# Mutating a nanobody against a Comamonadaceae POTRA domain-containing protein

The surface this nanobody covers centres on a loop bearing leucine, tryptophan and isoleucine, flanked by strands and loops rich in tyrosine and arginine. It belongs to a POTRA domain-containing protein from Comamonadaceae, possibly shown here as a single domain. Nothing here is measured: structures and outcomes alike are computed predictions.

Target: MPKSCPEKKKYRVLLKRAALAIALIVGGWYFVTPTYDRSHYSPRRVYRLDYYEASWLQRLTHMDMRYPHVIRLYRVEPRTLLGTSDVVDLWINGQLYWYLNPPMNKVRVGRDVVFENIPPECADCPPLTDAEIMP

Starting nanobody: QVQLVESGGGLVQAGDSLRLSCAASGLTFSIDAMGWFRQAPGREREFVASIDSIGNTLYGTDSVKGRFAISRDNAKNTMYLQMNSLKPEDTAVYYCAAVSSDDGYYFYKYWGQGTQVTVSS

In silico complex, binder last:
Amino acid sequence: MPKSCPEKKKYRVLLKRAALAIALIVGGWYFVTPTYDRSHYSPRRVYRLDYYEASWLQRLTHMDMRYPHVIRLYRVEPRTLLGTSDVVDLWINGQLYWYLNPPMNKVRVGRDVVFENIPPECADCPPLTDAEIMP
Amino acid sequence: QVQLVESGGGLVQAGDSLRLSCAASGLTFSIDAMGWFRQAPGREREFVASIDSIGNTLYGTDSVKGRFAISRDNAKNTMYLQMNSLKPEDTAVYYCAAVSSDDGYYFYKYWGQGTQVTVSS
Repeated sequence: MPKSCPEKKKYRVLLKRAALAIALIVGGWYFVTPTYDRSHYSPRRVYRLDYYEASWLQRLTHMDMRYPHVIRLYRVEPRTLLGTSDVVDLWINGQLYWYLNPPMNKVRVGRDVVFENIPPECADCPPLTDAEIMP
Repeated sequence: QVQLVESGGGLVQAGDSLRLSCAASGLTFSIDAMGWFRQAPGREREFVASIDSIGNTLYGTDSVKGRFAISRDNAKNTMYLQMNSLKPEDTAVYYCAAVSSDDGYYFYKYWGQGTQVTVSS
């Protein structure tokens, strides 16, 4: 099979190059993509916070942080992004507050993350209790 | 069942010092971080200070950092807040709180009942 020997070597080189390209693309994606950590729903599930560990790229510019995260606030239906935090350090700094009773109308995560001007979940519902504000 | 019990609150004059204590019981697990929060009526609960198991600290504001000092005795599972140069605006109920490693470092899961600190002018 003399014709297949050169073509077999050519296929192995092409496969190795393709595998390397895929590895670089996957590696690059991993380096720049924040990693999902967890979510928390508001007491009546109108809102949701999504927590992401900072990407490797983000970590390079925030090496002083022990637990760097990005926090995103969504309305659940229709799914709408309401806000995204900067990279923040949540190490001993992550207490969640659903201050949705007027006039506060905010969501706080630790010292460093505040989402302002967030409407109450329900206009005719009882005010949230202290246990609901701080789950 | 983890229980946190605050002590050391009271009525003092502006400029005075107070030391709050928070004793943790419920035993058989490590507490990674403990913290102090305070709340005056009708206001947000405010982060005051926290300390992890190896002694790293975080303070809520520059005013608090210059006047208050948090410390921890791991052998006694007790946290302290030394409050110096007290001002009337420090008047609040002070709550002890703790985080377990099983819940990550996002939430203070365990809370005390609170101790009243009142600073008169």

Numbering is sequential along each chain, without an antibody scheme. At the start, binder Y106, in the CDR3 loop, sits in a pocket formed by target R38, Y51, Y67, H69 and L90. In CDR2, binder D52 pairs with target R66, while framework E44 pairs with target K106 and R108.

## Round 1: Y105H, Y106F, F107K

Checked in silico, Y105H with Y106F and F107K looks like a large downgrade. Beforehand, these CDR3 rings touch target W91, the pocket and L96, respectively. The mutations shrink one ring, strip a hydroxyl from the next and replace the third with a charge. The variant cannot be placed reliably on the target, and no single mutation can be blamed.

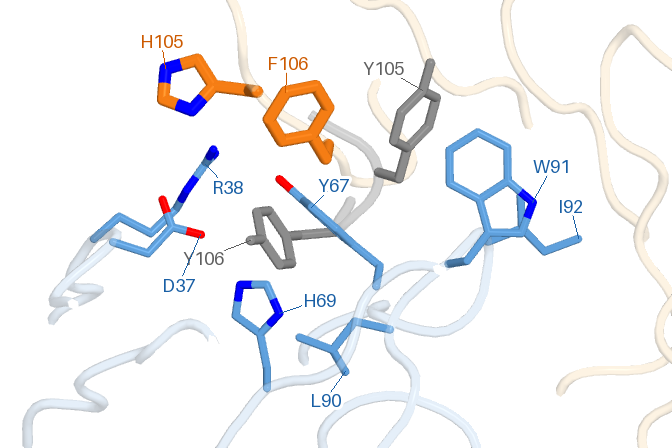
Y106F and Y105H overlaid on the earlier pose near target Y67, H69 and W91, with old side chains gray, new ones orange and target residues blue. These views use one predicted model apiece and draw its polar contacts as dashes; the text counts only contacts that most of the models share.

## Round 2: D103E, F107P

With D103E and F107P, the binder is predicted to hold the target far less tightly. Binder D103 only grazes target R38, while F107 rests on target L96. No dependable complex emerges. Proline may distort the CDR3 backbone here, though its effect is not isolated.

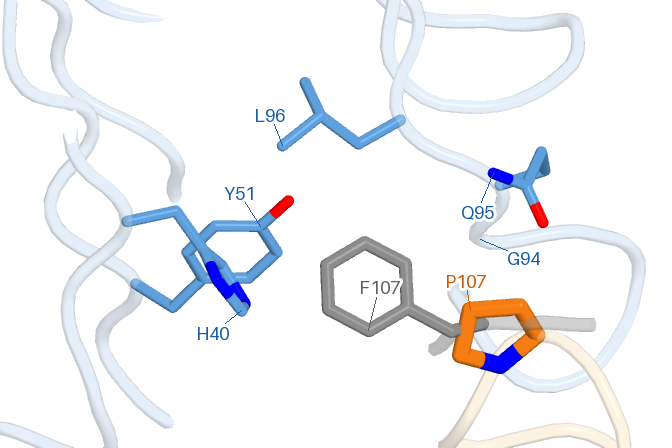
F107P beside target G94, Q95 and L96.

## Round 3: D52F

As I read the prediction, D52F is a large loss for binding. The aspartate forms a salt bridge with target R66 and a hydrogen bond with W91. Phenylalanine can make neither and needs more room, which may be why the variant finds no convincing placement.

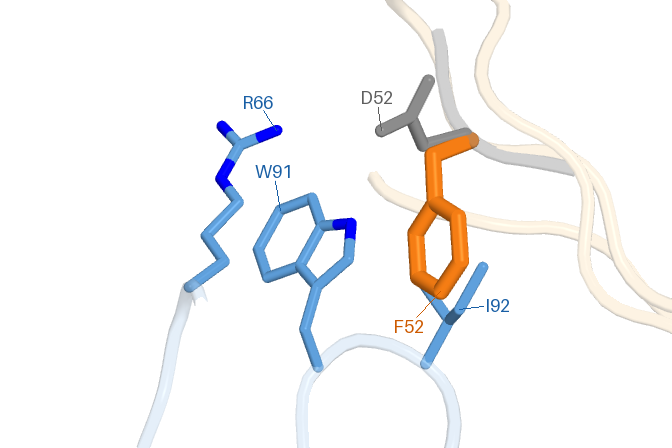
D52F overlaid on the earlier pose, near target R66, W91 and I92.

## Round 4: Y59F, G104R, Y106H

The variant assessed here carries Y59F, G104R and Y106H, and its predicted binding is on par with the best design so far. Binder F59 keeps the backbone hydrogen bond to target R111. R104 gains salt bridges to target D37 and E53, while H106 leaves the pocket for target W91 and I92. Binder Y105 takes over contacts with target D37, R38 and Y51, so the rearrangement may compensate. The mutations are not kept.

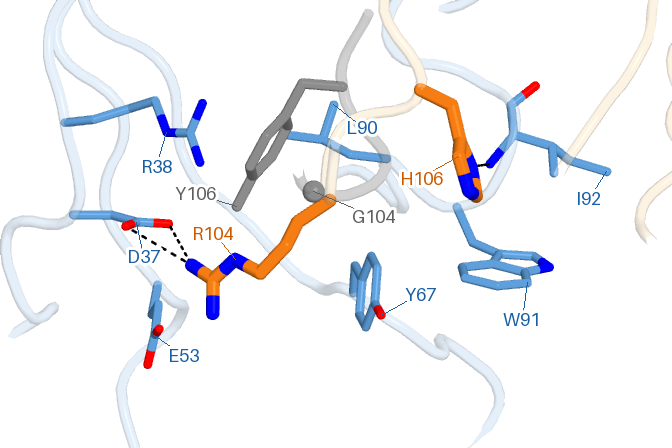
Y106H and G104R among target D37, R38, E53 and W91.

## Round 5: D52G, Y106F, F107K

In silico, D52G with Y106F and F107K looks like a severe downgrade. Gone are the carboxylate that pairs with target R66, the hydroxyl in the pocket and the ring against target L96. The modelled complex is too uncertain to say which loss matters most.

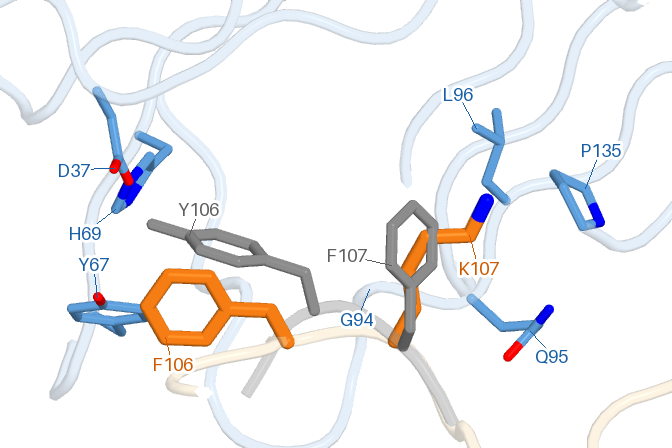
Y106F and F107K overlaid on the earlier pose, near target D37, H69 and L96.

## Round 6: D52E, L58F, Y108S

With D52E, L58F and Y108S, the modelled binder appears to hold about as tightly. E52 preserves the bonds to target R66 and W91, suggesting that either acid serves. F58 loses leucine's contacts with target I92, N93 and R111, and S108 retains only the backbone bond to target Q95. New packing elsewhere, including binder F47 against target R111, may offset this. The starting nanobody remains the best design so far.

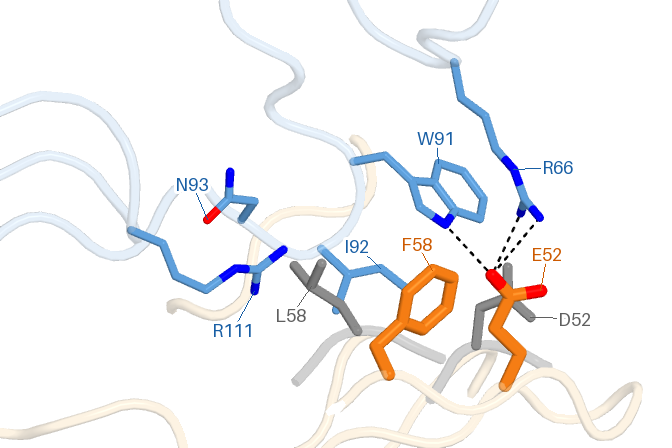
D52E and L58F near target R66, W91 and R111.

## Round 7: N56W, Y106D

The way I see it, N56W with Y106D is a predicted gain for binding. In CDR2, N56 hardly reaches the target, whereas W56 lies against target R66, W91 and I92. D106 trades tyrosine's side-chain hydrogen bonds for a salt bridge with target R38 and adds a backbone bond to G94. Broader packing and charge pairing could each help, and both mutations are carried forward.

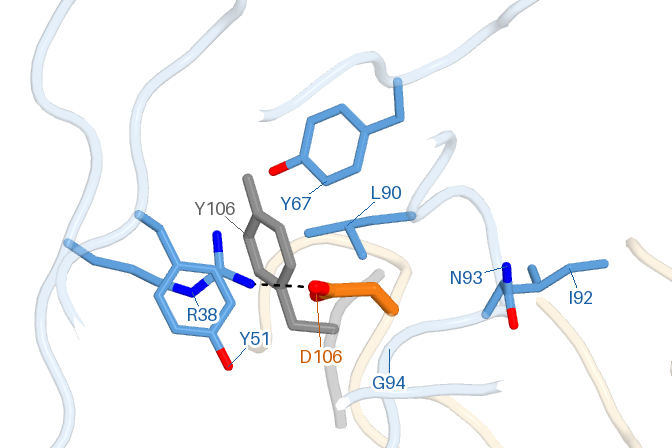
Y106D among target R38, Y67, L90 and G94.

## Round 8: F107T, Y108M

For the F107T and Y108M variant, computed binding is far weaker than that of the best design so far. Binder position 107 moves from target L96 to Q95. M108 keeps its backbone bond to target Q95 but loses the packing there and the hydrogen bond to I92. The binder shifts, perhaps because the two rings together brace CDR3.

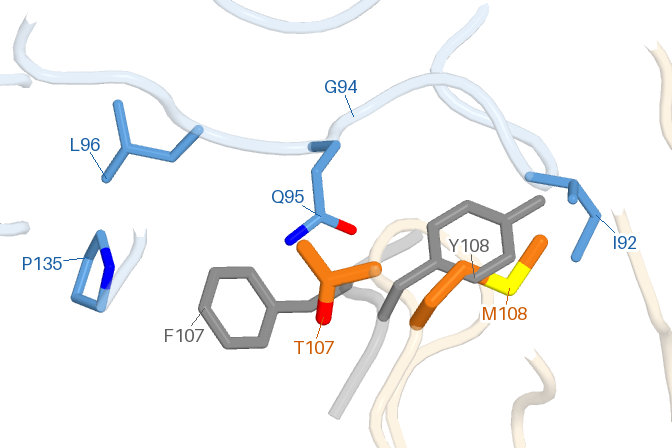
F107T and Y108M near target I92, Q95 and L96.

## Round 9: D106N

Checked computationally, D106N looks like a major downgrade. Asparagine is about the size of aspartate but lacks the charge that pairs with target R38, and no reliable placement results. I infer that a small polar residue needs that charge to hold this pocket.

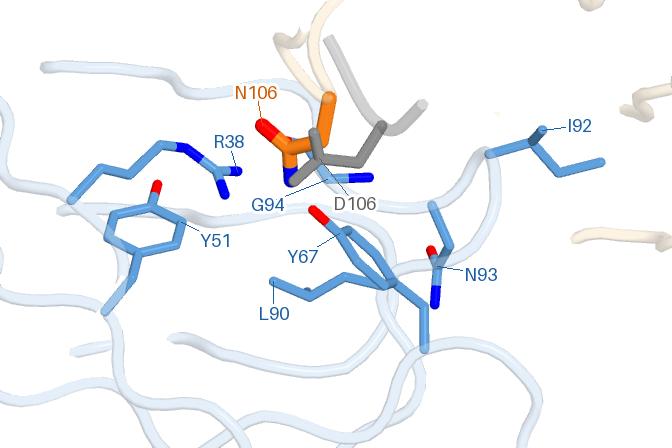
D106N overlaid on the earlier pose, among target R38, Y67 and L90.

## Round 10: D52N, W56Y

With D52N and W56Y, the binder is expected to bind less tightly. N52 loses the salt bridge to target R66 and the hydrogen bond to W91, while the smaller Y56 only brushes target R66, W91 and I92. Both loosen contact with the same patch, so their shares cannot be separated.

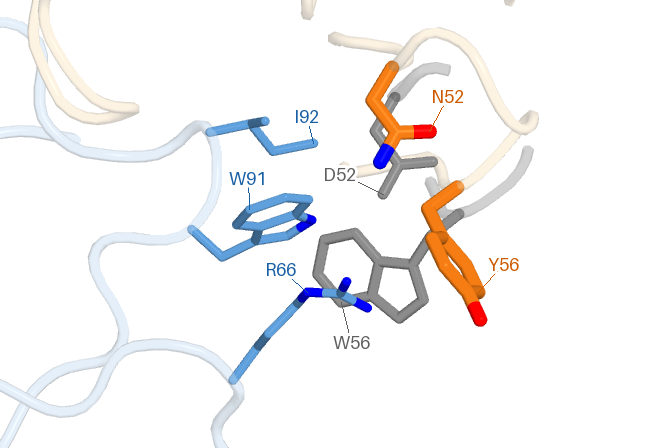
W56Y and D52N facing target R66, W91 and I92.

## Round 11: D106F

To my eye, D106F is a non-event for predicted binding. The salt bridge disappears, but the ring lies against target R38, Y67, H69 and L90, and the backbone bonds to G94 and Q95 survive. Aromatic packing apparently substitutes for charge in a way asparagine cannot. The best design so far keeps D106.

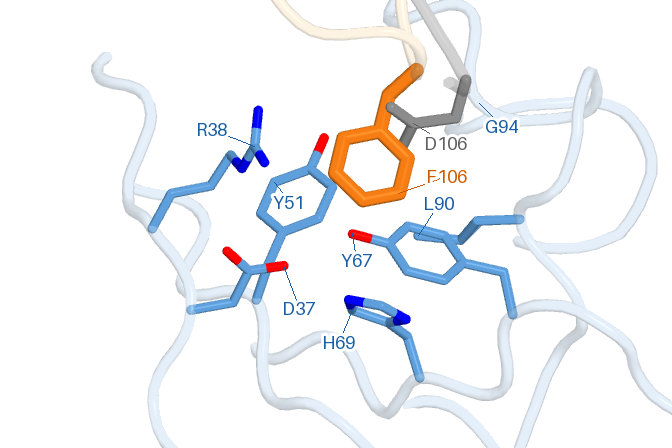
D106F among target R38, Y67, H69 and L90.

## Round 12: W56Y, Y105I, Y108D

Here the variant combines W56Y, Y105I and Y108D, and its modelled binding falls far below that of the best design so far. I105 keeps its predecessor's contacts and adds target Y67, but neither Y56 nor D108 holds a consistent contact, and the binder shifts. Plausible costs are the smaller ring at 56 and a charge introduced near hydrophobic target I92.

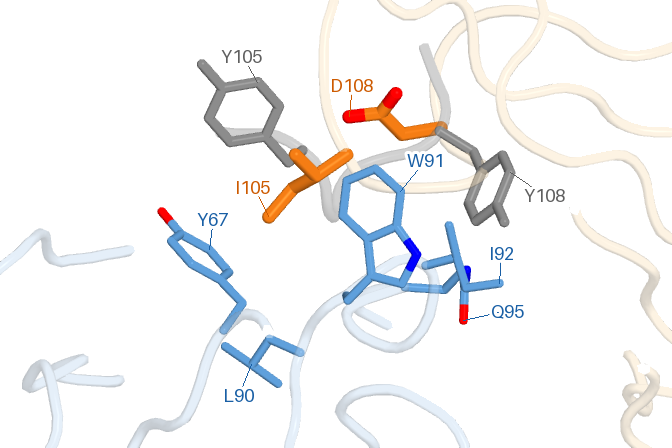
Y105I and Y108D near target Y67, W91, I92 and Q95.

## Round 13: G104D, Y105P, D106F

Run in silico, G104D with Y105P and D106F looks like an upgrade. Where glycine makes no lasting contact, D104 forms a salt bridge with target R38. F106 fills the pocket and bonds to the backbone of target N93 and G94. P105 keeps the contact with target W91 and the backbone bond to I92, and adds Y67.

Some CDR2 contacts lapse, including the hydrogen bond from binder D52 to target W91. Since D106F alone is neutral, the gain probably involves its neighbours: the binder now has both charge pairing and ring packing at target R38, and proline may stiffen the loop. All three mutations are carried forward.

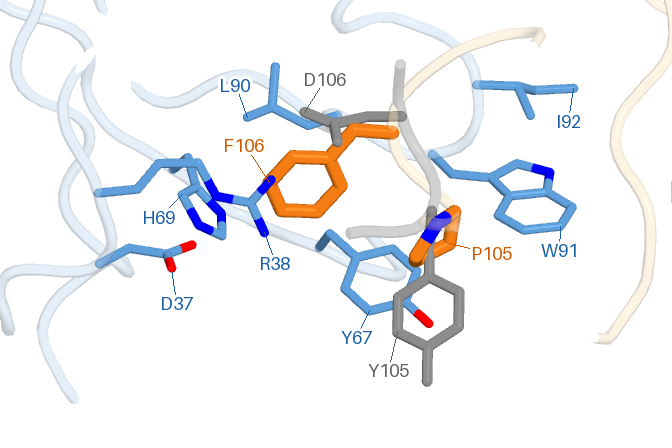
D106F and Y105P among target R38, Y67, L90 and W91.

## Round 14: A33Y, P105T, F106Y

With A33Y, P105T and F106Y, the binder is predicted to bind much less tightly. Y33, in CDR1, settles against target W91, and Y106 gains a hydrogen bond to target D37. However, T105 loses its hold, Y106 leaves target Y67, and the backbone bonds from binder 105, 106 and 108 to the target loop vanish. That lost pairing likely outweighs the new contacts.

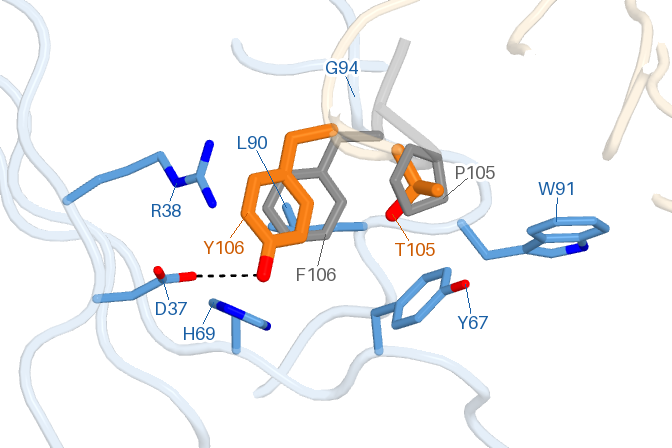
F106Y and P105T near target D37, Y67, W91 and G94.

## Round 15: F106L

I read F106L as a loss for computed binding. Leucine still touches target R38, Y67 and L90 and adds Y51, but gives up H69 and the backbone bond to N93. Binder D52 regains its salt bridge to target R66 without making up the difference. A flat ring seems to fit this pocket better than a branched aliphatic chain.

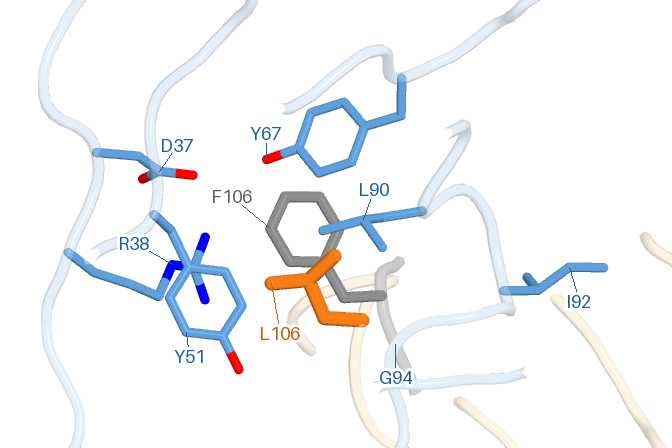
F106L among target R38, Y51, Y67 and L90.

## Round 16: Y108F

The variant under assessment is Y108F, and its predicted binding is stronger than that of the best design so far. Both residues lie against target I92 and make a backbone hydrogen bond to Q95, so the contacts do not explain the gain. The tyrosine's earlier hydrogen bond to target I92 is already absent, so shedding an unpaired hydroxyl may help. Y108F is carried forward.

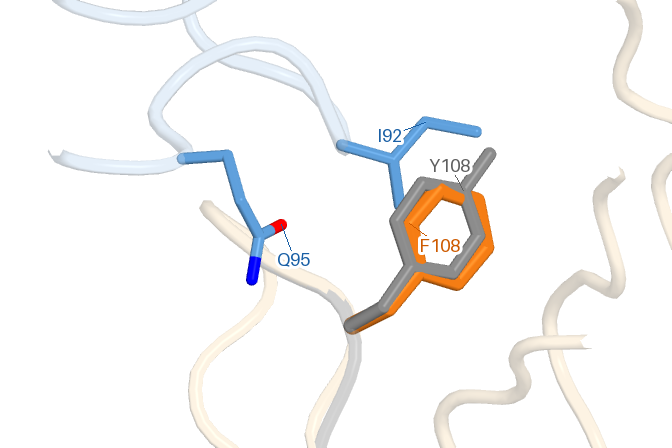
Y108F beside target I92 and Q95.

## Round 17: D104N, F106H

Tested in silico, D104N with F106H looks like a steep downgrade. N104 touches target R38 without a salt bridge, and H106 merely skims target L90, G94 and Q95. Binder P105 also loses its backbone bond to target I92. Removing charge pairing and pocket packing together probably unseats this stretch of CDR3, and neither mutation is kept.

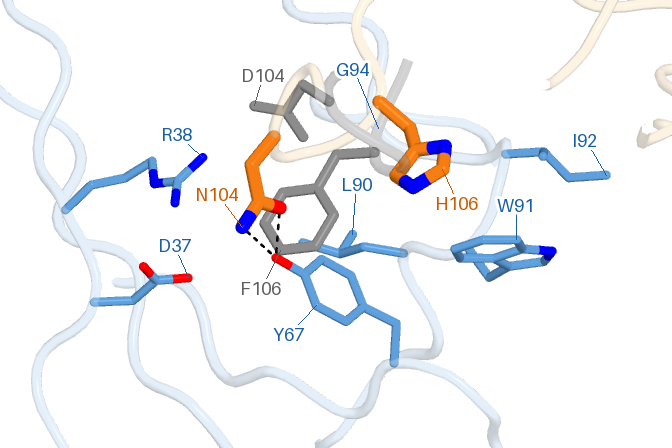
F106H and D104N near target R38, Y67, L90 and G94.

## The design with N56W, G104D, Y105P, Y106F and Y108F

The best design overall comes from round 16. It is predicted to bind far better than the start, with a confidently modelled interface.

Final nanobody: QVQLVESGGGLVQAGDSLRLSCAASGLTFSIDAMGWFRQAPGREREFVASIDSIGWTLYGTDSVKGRFAISRDNAKNTMYLQMNSLKPEDTAVYYCAAVSSDDDPFFFKYWGQGTQVTVSS

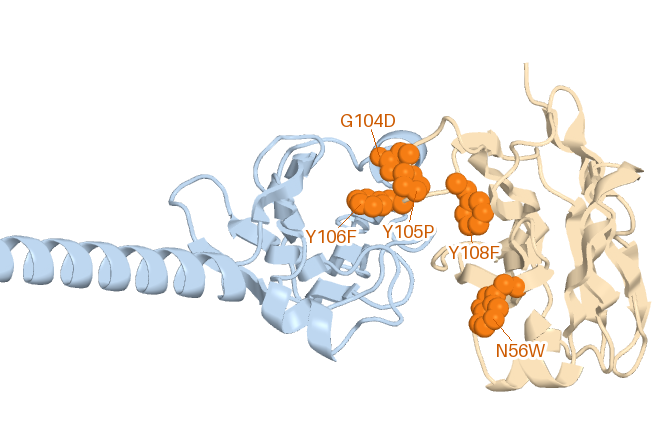
The whole final complex, with the target pale blue, the binder pale orange and side chains that differ from the start as orange spheres.

## What this target wants from a binder

The predictions favor a CDR3 whose backbone pairs with the target loop from I92 to Q95. The preferred side chains are an acid at binder 104 for target R38, proline at 105 against target Y67 and W91, and phenylalanine at 106 in the pocket, although these three are supported as a set. Phenylalanines at binder 107 and 108 cover target Q95 and I92.

Framework E44 supplies a negative charge for target K106 and R108, with packing from binder R45, F47 and W111, though none of these is tested by mutation. In CDR2, the predictions lean toward an acid at 52 and tryptophan at 56, even though neither is a steady contact in the final complex.

The predictions disfavor phenylalanine at binder 52, asparagine or leucine at 106, and combinations that remove the ring at 107. They also argue against giving up backbone pairing with the target loop in exchange for extra side-chain contacts.